Student: The binder, an antibody Fv, covers a helix and the neighbouring strand of a heavy-metal-associated domain protein from Burkholderiales.

The target sequence is: MNIIDLDVQGMTCGACVQRVTTALAPIDGVQDVAVDLRAGRVRVTAEANVAPSQLISALAARRYESEVVTNGAPSGQATDSPPPPAAPEGGCCCS

The starting antibody is: VH: EVQLVESGGGLVQPGGSLRLSCAASGFTLSSYFMHWVRQAPGKGLEWVASISPNFGLTSYADSVKGRFTISADTSKNTAYLQMNSLRAEDTAVYYCARNAGPAKYIRPSIAYFAYWGQGTLVTVSS VL: DIQMTQSPSSLSASVGDRVTITCRASQSIGSYLAWYQQKPGKAPKLLIYSASTLQSGVPSRFSGSRSGTDFTLTISSLQPEDFATYYCQQYIGTPPITFGQGTKVEIK

Predicted complex (target, then binder):
């Protein structure tokens, strides 16, 4: 089992979390998806055959930019709590 | 030992209001998603609302949006369901339920309901 | 939203019968599917989570399986205490939560 941590942009509310989890959790070989909403991070526990690029692509298809967080260090440490982006169009919003 | 005890059910007229309570013991309520699920007489289970105090998140079924408000008082370890503008179709036994485990993270793997209260009956009758 | 279609809505069976109940998800939910048993006047009781994992204290005659978006609860040899209504639940949403409509298992 591998642990892949992703820094996910624009994940600001429960509906965003649902979209992220429904994009990643059904992927073959993914065993667990854990969302840290306040940090904007997603921890994926997966079998060795699941490439991080596959996870990044699945999120990108749902319009979430993401990148791998290396070795527990804050990815792009610049912002663990970036300002929430405006929803591009009646898409993800908090309510 | 984890326990959930609902209270506050009763008979109320259409258009009326009622507040349900779910008193929790054996765990810290703010660390979990808490849910209300209802069951009309002779019918199936219907999810109504959820709250995570730690994440500041609430969610509602479309059938109750704008009429019901879920909340929590962490100092009393209690969740609430404020029901306004009640209708006959809101007649049901209301259960509170808790996710299987605590959530520092939001994760599907624990989002099933291992713990349920006994239910409290709400009857909306003219 | 994710809809759960449960079938049959009811069935009649005898003690000792093998009983199978199915639940279909409207989209992929992985293995994030739970099964509950409910007897009249009682809260639902968790039987199975993660599609196939038995909850502690649940008899081994209960089993769950998944094939794509189709999920099956099986009771290998029905006992008198198993006459109840059974519900599936998707939990990939965390919320929103969706239950199947229920399957009532009756005597005969």
């Amino acid at each position: 089992m591998n642990i892949i941590d992703l820094d996910v942009q624009g994940m600001t509310c429960g509906a965003c979390v649902q979209r992220v989890t429904t994009a990643l959790a059904p992927i073959d070989g993914v065993q667990d998806v854990a969302v840290d909403l306040r940090a904007g991070r997603v921890r994926v526990t997966a079998e060795a055959n699941v490439a991080p690029s596959q996870l990044i692509s699945a999120l990108a298809a749902r319009r979430y930019e993401s990148e791998v967080v290396t070795n527990g260090a804050p990815s792009g440490q610049a912002t663990d709590s970036p300002p929430p982006p405006a929803a591009p169009e009646g898409g993800c919003c908090c309510s | 030992e984890v326990q959930l005890v609902e209270s506050g059910g009763g008979l109320v007229q259409p258009g009326g209001s009622l507040r349900l309570s779910c008193a929790a013991s054996g765990f810290t309520l703010s660390s979990y998603f808490m849910h209300w699920v209802r069951q009309a007489p002779g019918k199936g289970l219907e999810w109504v609302a959820s709250i995570s105090p730690n994440f500041g998140l609430t969610s509602y079924a479309d059938s109750v949006k704008g009429r019901f408000t879920i909340s929590a008082d962490t100092s009393k370890n209690t969740a609430y369901l404020q029901m306004n503008s009640l209708r006959a179709e809101d007649t049901a036994v209301y259960y509170c339920a808790r996710n299987a485990g605590p959530a520092k993270y939001i994760r599907p793997s624990i989002a099933y309901f291992a713990y349920w209260g006994q239910g409290t009956l709400v009857t909306v009758s003219s | 939203d994710i809809q759960m279609t449960q079938s049959p809505s009811s069935l009649s069976a005898s003690v000792g019968d093998r009983v199978t109940i199915t639940c279909r998800a409207s989209q992929s939910i992985g293995s994030y599917l739970a099964w509950y048993q409910q007897k009249p006047g009682k809260a639902p009781k968790l039987l199975i989570y993660s599609a196939s994992t038995l909850q502690s204290g649940v008899p081994s005659r209960f089993s769950g399986s998944r094939s794509g978006t189709d999920f099956t609860l099986t009771i290998s040899s029905l006992q008198p205490e198993d006459f109840a209504t059974y519900y599936c639940q998707q939990y990939i949403g965390t919320p929103p939560i969706t239950f199947g409509q229920g399957t009532k298992v009756e005597i005969k």

How do they meet?

Tutor: The third heavy-chain loop lies along the strand around Asp32 to Asp36, while the light chain meets the helix from Gln18 to Ala25. Antibody residues carry H: or L: for heavy or light, target residues have no prefix, and numbering is sequential along each chain. Every structure and every effect on binding here is computed rather than measured.

Student: What happens with H:proline 108 to valine and L:threonine 94 to valine? The proline touches Thr21; the threonine has no steady contact.

Tutor: This mutant ranks higher and becomes the parent sequence. H:Val108 keeps Thr21 and adds a backbone hydrogen bond with Val33, while H:Ser109 and L:Tyr32 gain bonds to Asp32 and Gln31, respectively. Valine probably helps by supplying the backbone NH that proline lacks.

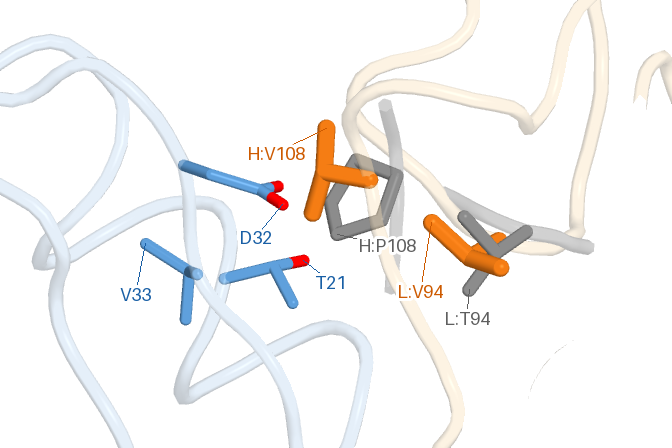
H:proline 108 to valine and L:threonine 94 to valine near Thr21, Asp32 and Val33, with old side chains gray, new ones orange and target residues blue. Throughout, dashed lines are the polar contacts of just the one model drawn; the description keeps to bonds found in a majority of the models.

Student: And H:isoleucine 106 to phenylalanine with H:valine 108 to leucine? They touch Val17 and Thr21, respectively, and both bond to the strand's backbone.

Tutor: It ranks lower. The backbone bonds survive, but H:Phe106 reaches Thr21 while H:Leu108 loses it. The larger pair may fit poorly against the helix.

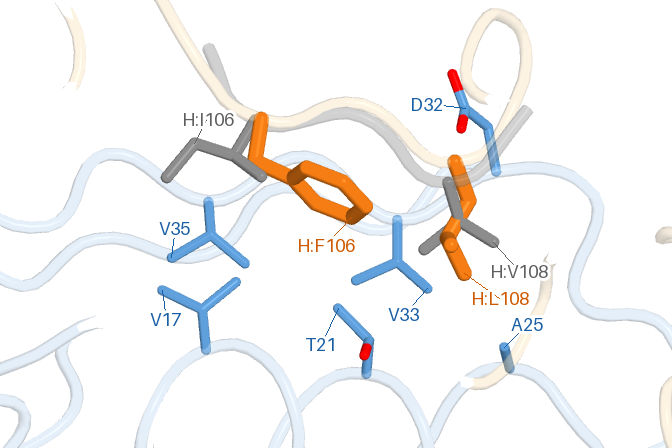
H:isoleucine 106 to phenylalanine and H:valine 108 to leucine near Val17, Thr21, Val33 and Val35.

Student: H:Arg107 forms a salt bridge with Asp32, and L:Ile92 rests against Thr22, Ala25 and Pro26. What about H:arginine 107 to lysine with L:isoleucine 92 to aspartate?

Tutor: That ranks far lower, and its placement is too uncertain to read contacts from. A charge on a largely nonpolar patch could be costly, though lysine may also replace arginine poorly.

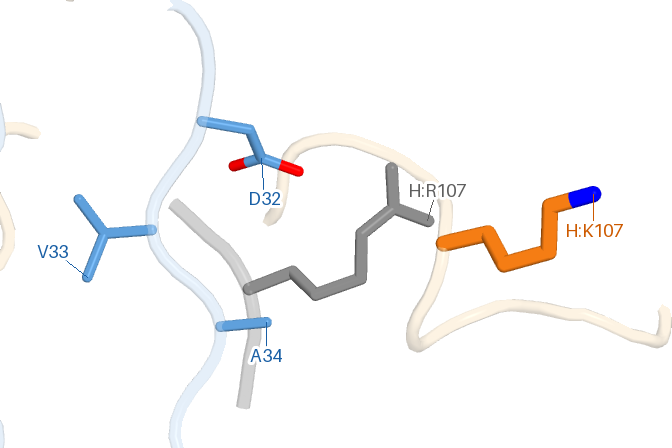
H:arginine 107 to lysine, overlaid on the parent's pose beside Asp32, Val33 and Ala34.

Student: Take H:leucine 57 to tyrosine and H:isoleucine 106 to valine. The leucine meets Gly14 and Leu37, the isoleucine Val17.

Tutor: The ranking is about level, so the parent sequence stays. H:Tyr57 keeps only Gly14. H:Val106 retains Val17 and the backbone bond with Val35, suggesting that a smaller branched residue suffices.

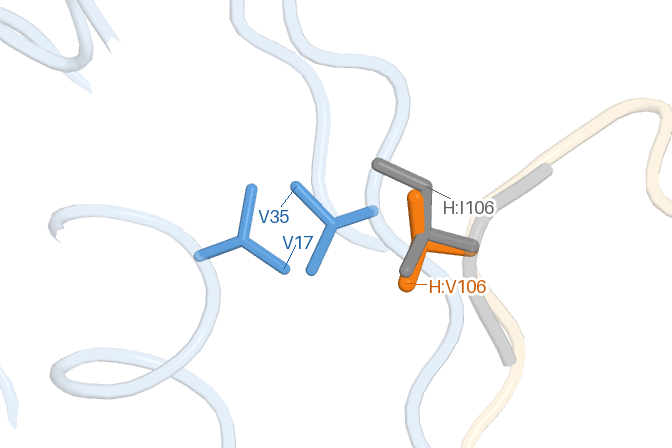
H:isoleucine 106 to valine beside Val17 and Val35.

Student: What of H:leucine 57 to methionine, at that same site, with L:serine 28 to alanine, where serine grazes Pro26?

Tutor: It ranks about the same and is not kept. H:Met57 holds Gly14 without Leu37, and L:Ala28 settles against Pro26. These contacts may be peripheral, or the changes may cancel.

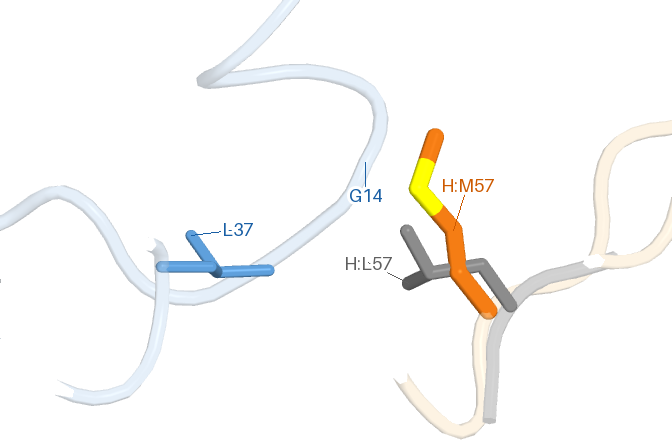
H:leucine 57 to methionine near Gly14 and Leu37.

Student: H:Tyr105 lies over Ala34, Val35 and Asp36, and L:Pro95 brushes Gln18. How do H:tyrosine 105 to asparagine and L:proline 95 to arginine fare?

Tutor: Together they rank lower. H:Asn105 touches the same residues and L:Arg95 makes a backbone hydrogen bond to Gln18, which L:Pro96 no longer contacts. A smaller surface over the strand or a looser light-chain loop could be responsible.

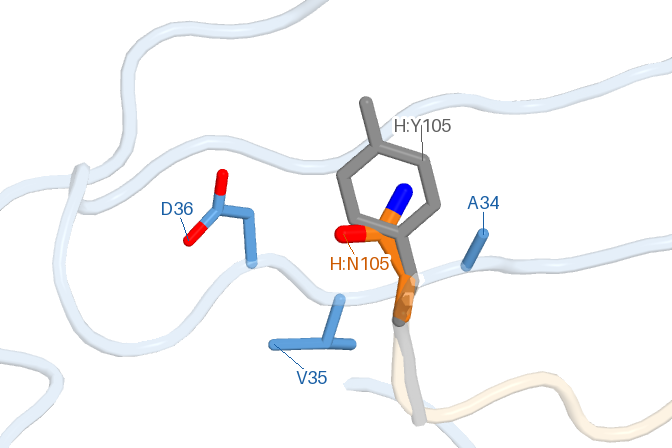
H:tyrosine 105 to asparagine beside Ala34, Val35 and Asp36.

Student: And H:alanine 103 to proline with H:valine 108 to proline? Only the valine has steady contacts, with Thr21 and Val33.

Tutor: This mutant ranks lower. The Val33 backbone bond disappears, along with the bonds that H:Ser109 and L:Tyr32 gain in the first mutant. That fits a need for the backbone NH.

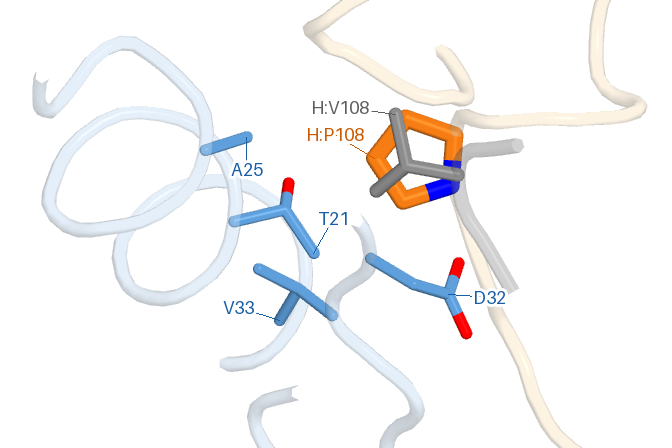
H:valine 108 to proline near Thr21, Ala25, Asp32 and Val33.

Student: Suppose H:valine 108 to proline comes instead with H:glycine 101 to tyrosine, at another position without steady contact?

Tutor: Again it ranks lower. H:Tyr101 finds no lasting partner and the same bonds vanish, pointing to the shared proline as the likely cause.

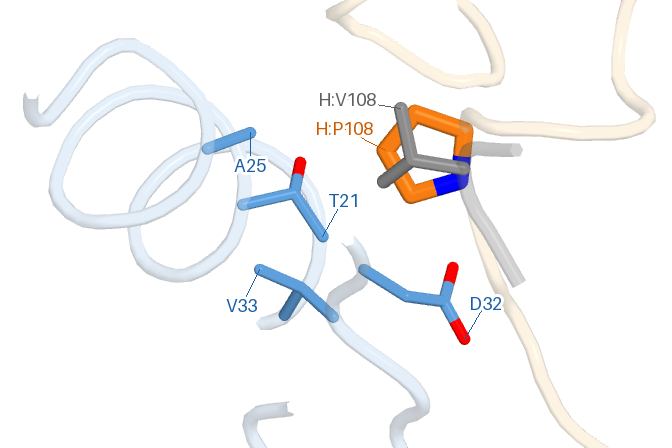
H:valine 108 to proline, with Thr21, Ala25, Asp32 and Val33 drawn.

Student: What about L:serine 28 to asparagine and L:isoleucine 92 to glycine? The serine skims Pro26; the isoleucine covers Thr22, Ala25 and Pro26, with a backbone bond to Thr21.

Tutor: The pair ranks far lower. L:Asn28 bonds to the Pro26 backbone, but L:Gly92 loses the Thr21 bond and scarcely reaches Ala25 and Pro26. This patch probably needs a nonpolar side chain over it.

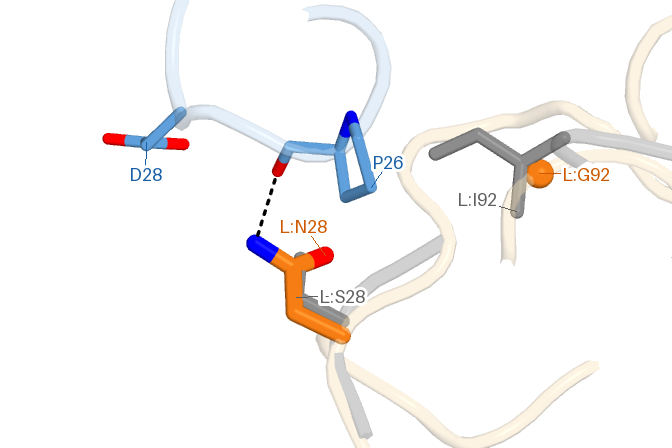
L:isoleucine 92 to glycine and L:serine 28 to asparagine near the target's Pro26 and Asp28, with the parent overlaid on the new pose.

Student: Consider H:leucine 57 to isoleucine and L:glycine 93 to serine. The leucine contacts Gly14 and Leu37, and the glycine just reaches Gln18.

Tutor: It ranks lower. H:Ile57 keeps both partners, L:Ser93 brushes the helix and L:Val94 gains Thr21, so the contacts do not explain the drop.

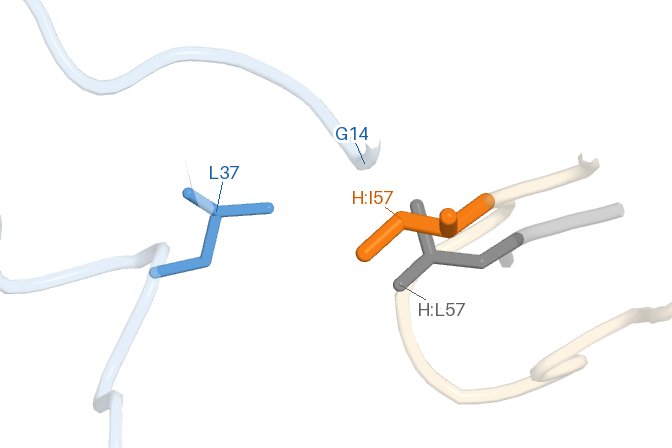
H:leucine 57 to isoleucine beside Gly14 and Leu37.

Student: And H:leucine 57 to isoleucine with L:tyrosine 32 to tryptophan? The tyrosine touches Ala25 and bonds to the Gln31 backbone.

Tutor: This one ranks higher, and both mutations enter the parent sequence. L:Trp32 lies against Ala25 and Gln31 and bonds to the Ala25 backbone, while H:Ile57 touches only Gly14. Tryptophan's broad ring and its NH are the likelier source of the gain, though neither mutation appears alone.

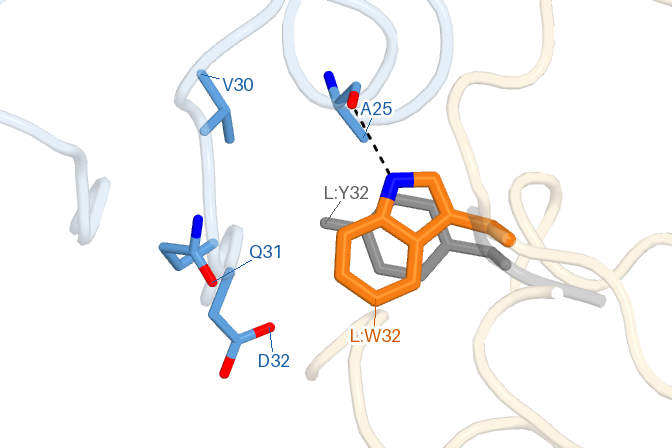
L:tyrosine 32 to tryptophan near Ala25, Val30, Gln31 and Asp32.

Student: From there, what do H:valine 108 to leucine and L:tryptophan 32 to leucine do? The valine now touches Thr21 and Ala25, the tryptophan Ala25 and Gln31.

Tutor: The mutant ranks lower. H:Leu108 keeps its backbone bond but trades Ala25 for Val33, and L:Leu32 only grazes Ala25. Losing the ring's coverage and hydrogen bond plausibly contributes.

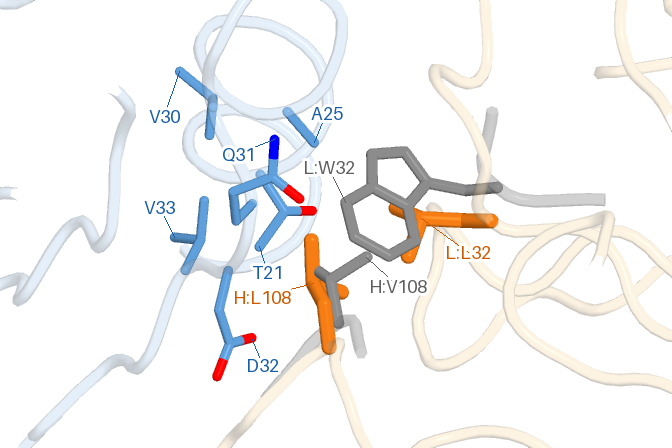
H:valine 108 to leucine and L:tryptophan 32 to leucine near Thr21, Ala25, Gln31 and Val33.

Student: Here H:Tyr105 contacts Val35 and Asp36, and L:Val94 contacts Thr21. What about H:tyrosine 105 to arginine with L:valine 94 to alanine?

Tutor: The rank hardly moves, and neither is kept. L:Ala94 loses Thr21. H:Arg105 covers Ala34 through Asp36, so its long side chain may substitute for the ring despite the like charge of nearby Arg43.

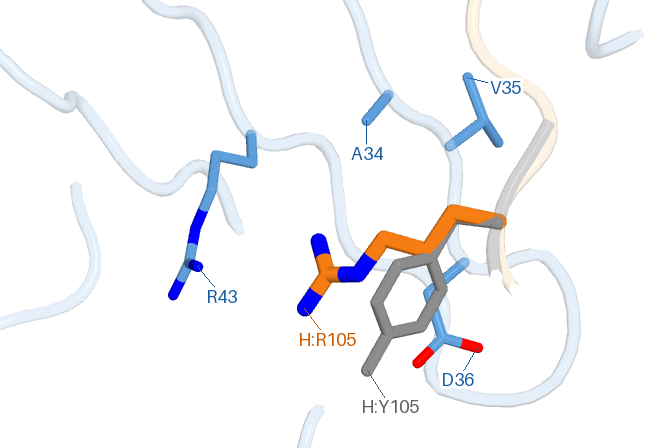
H:tyrosine 105 to arginine near Ala34, Val35, Asp36 and Arg43.

Student: And L:tryptophan 32 to methionine with L:proline 95 to glutamine? The tryptophan spans Ala25 and Gln31, while the proline skims Gln18.

Tutor: That ranks far lower. L:Gln95 gains a backbone bond to Gln18, but L:Met32 loses Ala25 and hardly meets Gln31, and L:Val94 and L:Pro96 lose their helix contacts. A flexible side chain seems a poor replacement for the ring.

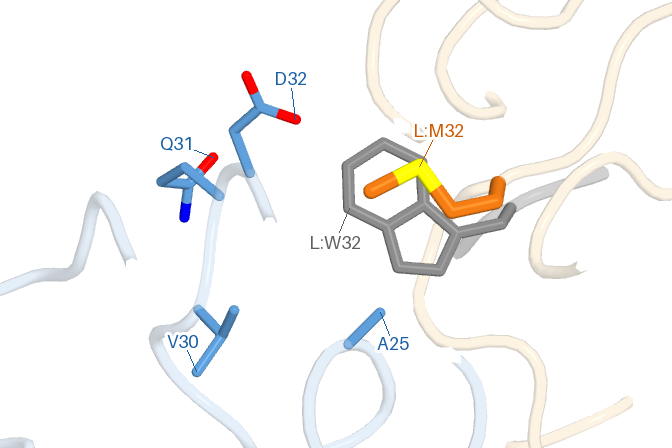
L:tryptophan 32 to methionine near Ala25, Val30, Gln31 and Asp32.

Student: How about L:glycine 30 to proline and L:proline 95 to leucine? The glycine lightly touches Ala25 and Pro26, the proline Gln18.

Tutor: They rank lower. L:Pro30 sits against Pro26, but H:Val108, L:Ile92 and L:Val94 each lose some contact with the helix. Changing where the prolines sit may reshape the loops.

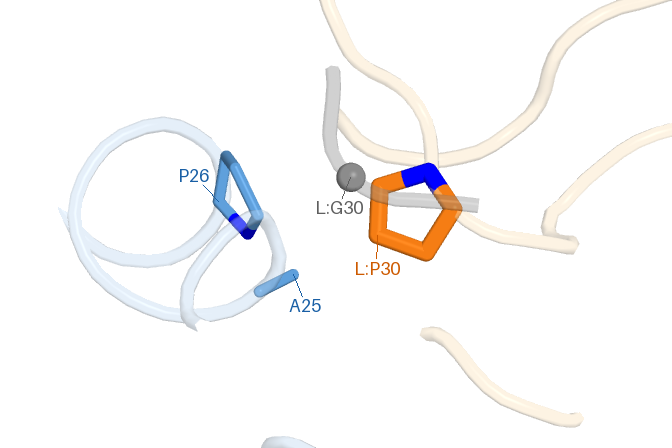
L:glycine 30 to proline beside Ala25 and Pro26.

Student: L:Ile92 covers Thr22, Ala25 and Pro26, and L:Gly93 grazes Gln18 and Thr21. What follows from L:isoleucine 92 to valine and L:glycine 93 to aspartate?

Tutor: The mutant ranks higher and becomes the parent sequence. L:Val92 keeps Ala25, Pro26 and the backbone bond to Thr21. L:Asp93 meets Gln18 and hydrogen-bonds to Thr22, and L:Pro95 gains a backbone bond to Gln18. The pair probably suits the helix by partnering its polar residues while still covering the nonpolar patch.

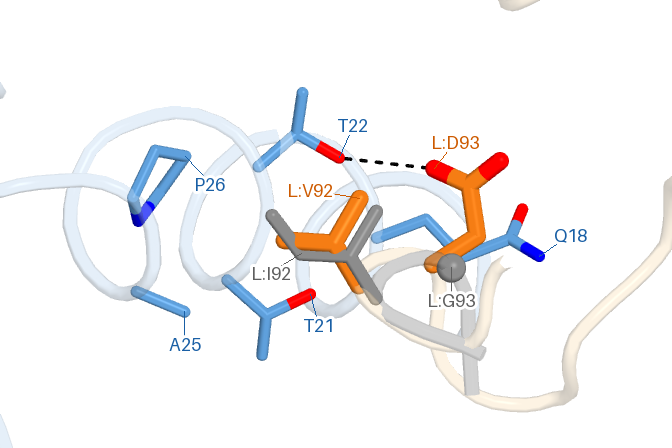
L:isoleucine 92 to valine and L:glycine 93 to aspartate near Gln18, Thr21, Thr22, Ala25 and Pro26.

Student: What about H:asparagine 99 to glycine and L:proline 96 to serine? Neither residue has a steady target contact now.

Tutor: This ranks far lower. L:Ser96 brushes Gln18, L:Pro95 loses its bond there, and H:Ile57 loses Gly14. The original residues may support the loops' shapes, but the contacts alone hardly explain so large a fall.

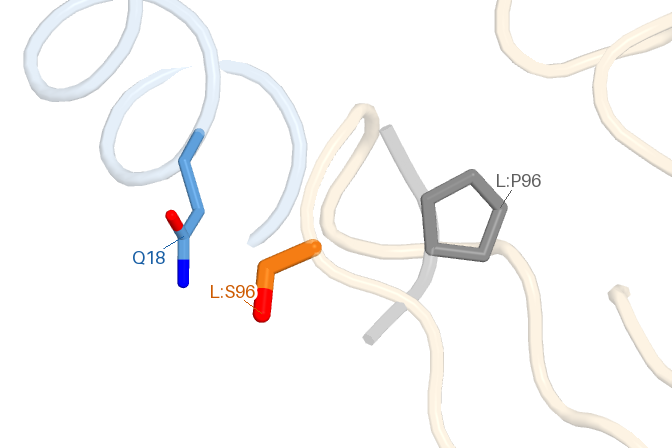
L:proline 96 to serine near Gln18.

Student: And H:alanine 111 to methionine with L:proline 95 to leucine? The alanine has no lasting contact; the proline touches and bonds to Gln18.

Tutor: The ranking is essentially unchanged, so the parent sequence stays. H:Met111 finds no steady partner, and L:Leu95 loses the bond while L:Val94 gains Val17. That bond may be dispensable, or its loss offset.

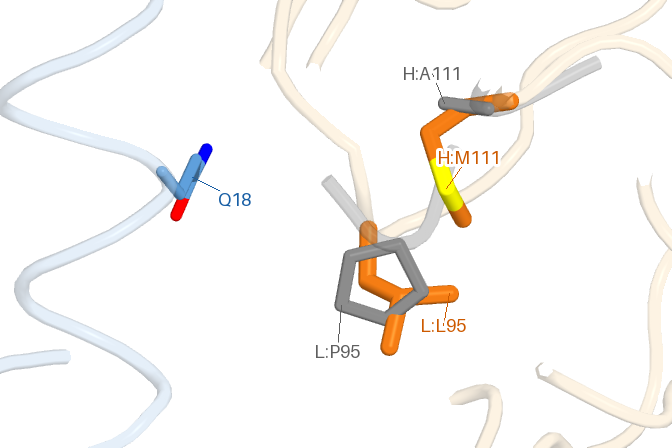
L:proline 95 to leucine and H:alanine 111 to methionine, with Gln18 drawn.

Student: Which design is best overall?

Tutor: The one carrying H:Ile57, H:Val108, L:Trp32, L:Val92, L:Asp93 and L:Val94. It ranks far higher than the start, and its interface is confidently predicted.

Its sequence is: VH: EVQLVESGGGLVQPGGSLRLSCAASGFTLSSYFMHWVRQAPGKGLEWVASISPNFGITSYADSVKGRFTISADTSKNTAYLQMNSLRAEDTAVYYCARNAGPAKYIRVSIAYFAYWGQGTLVTVSS VL: DIQMTQSPSSLSASVGDRVTITCRASQSIGSWLAWYQQKPGKAPKLLIYSASTLQSGVPSRFSGSRSGTDFTLTISSLQPEDFATYYCQQYVDVPPITFGQGTKVEIK

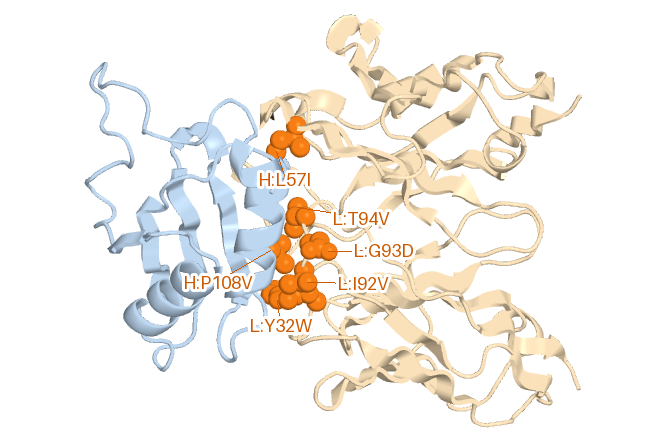
The whole final complex, with the target pale blue, the binder pale orange and side chains that differ from the start as orange spheres.

Student: So what does this target want from a binder?

Tutor: Since the mutations come in pairs, individual roles are inferred. Along the strand, the predictions favor compact branched residues at H:106 and H:108, with backbones bonding to Val35 and Val33. H:Arg107 and H:Ser109 engage Asp32, and a large side chain at H:105 covers Ala34 through Asp36.

Along the helix, they favor tryptophan at L:32 against Ala25, a branched nonpolar residue at L:92 over Ala25 and Pro26, and aspartate at L:93 bonding to Thr22. They disfavor proline at H:108, enlarging H:106 and H:108 together, leucine or methionine at L:32, glycine or aspartate at L:92, and jointly replacing H:Asn99 and L:Pro96, which may support the interface from behind.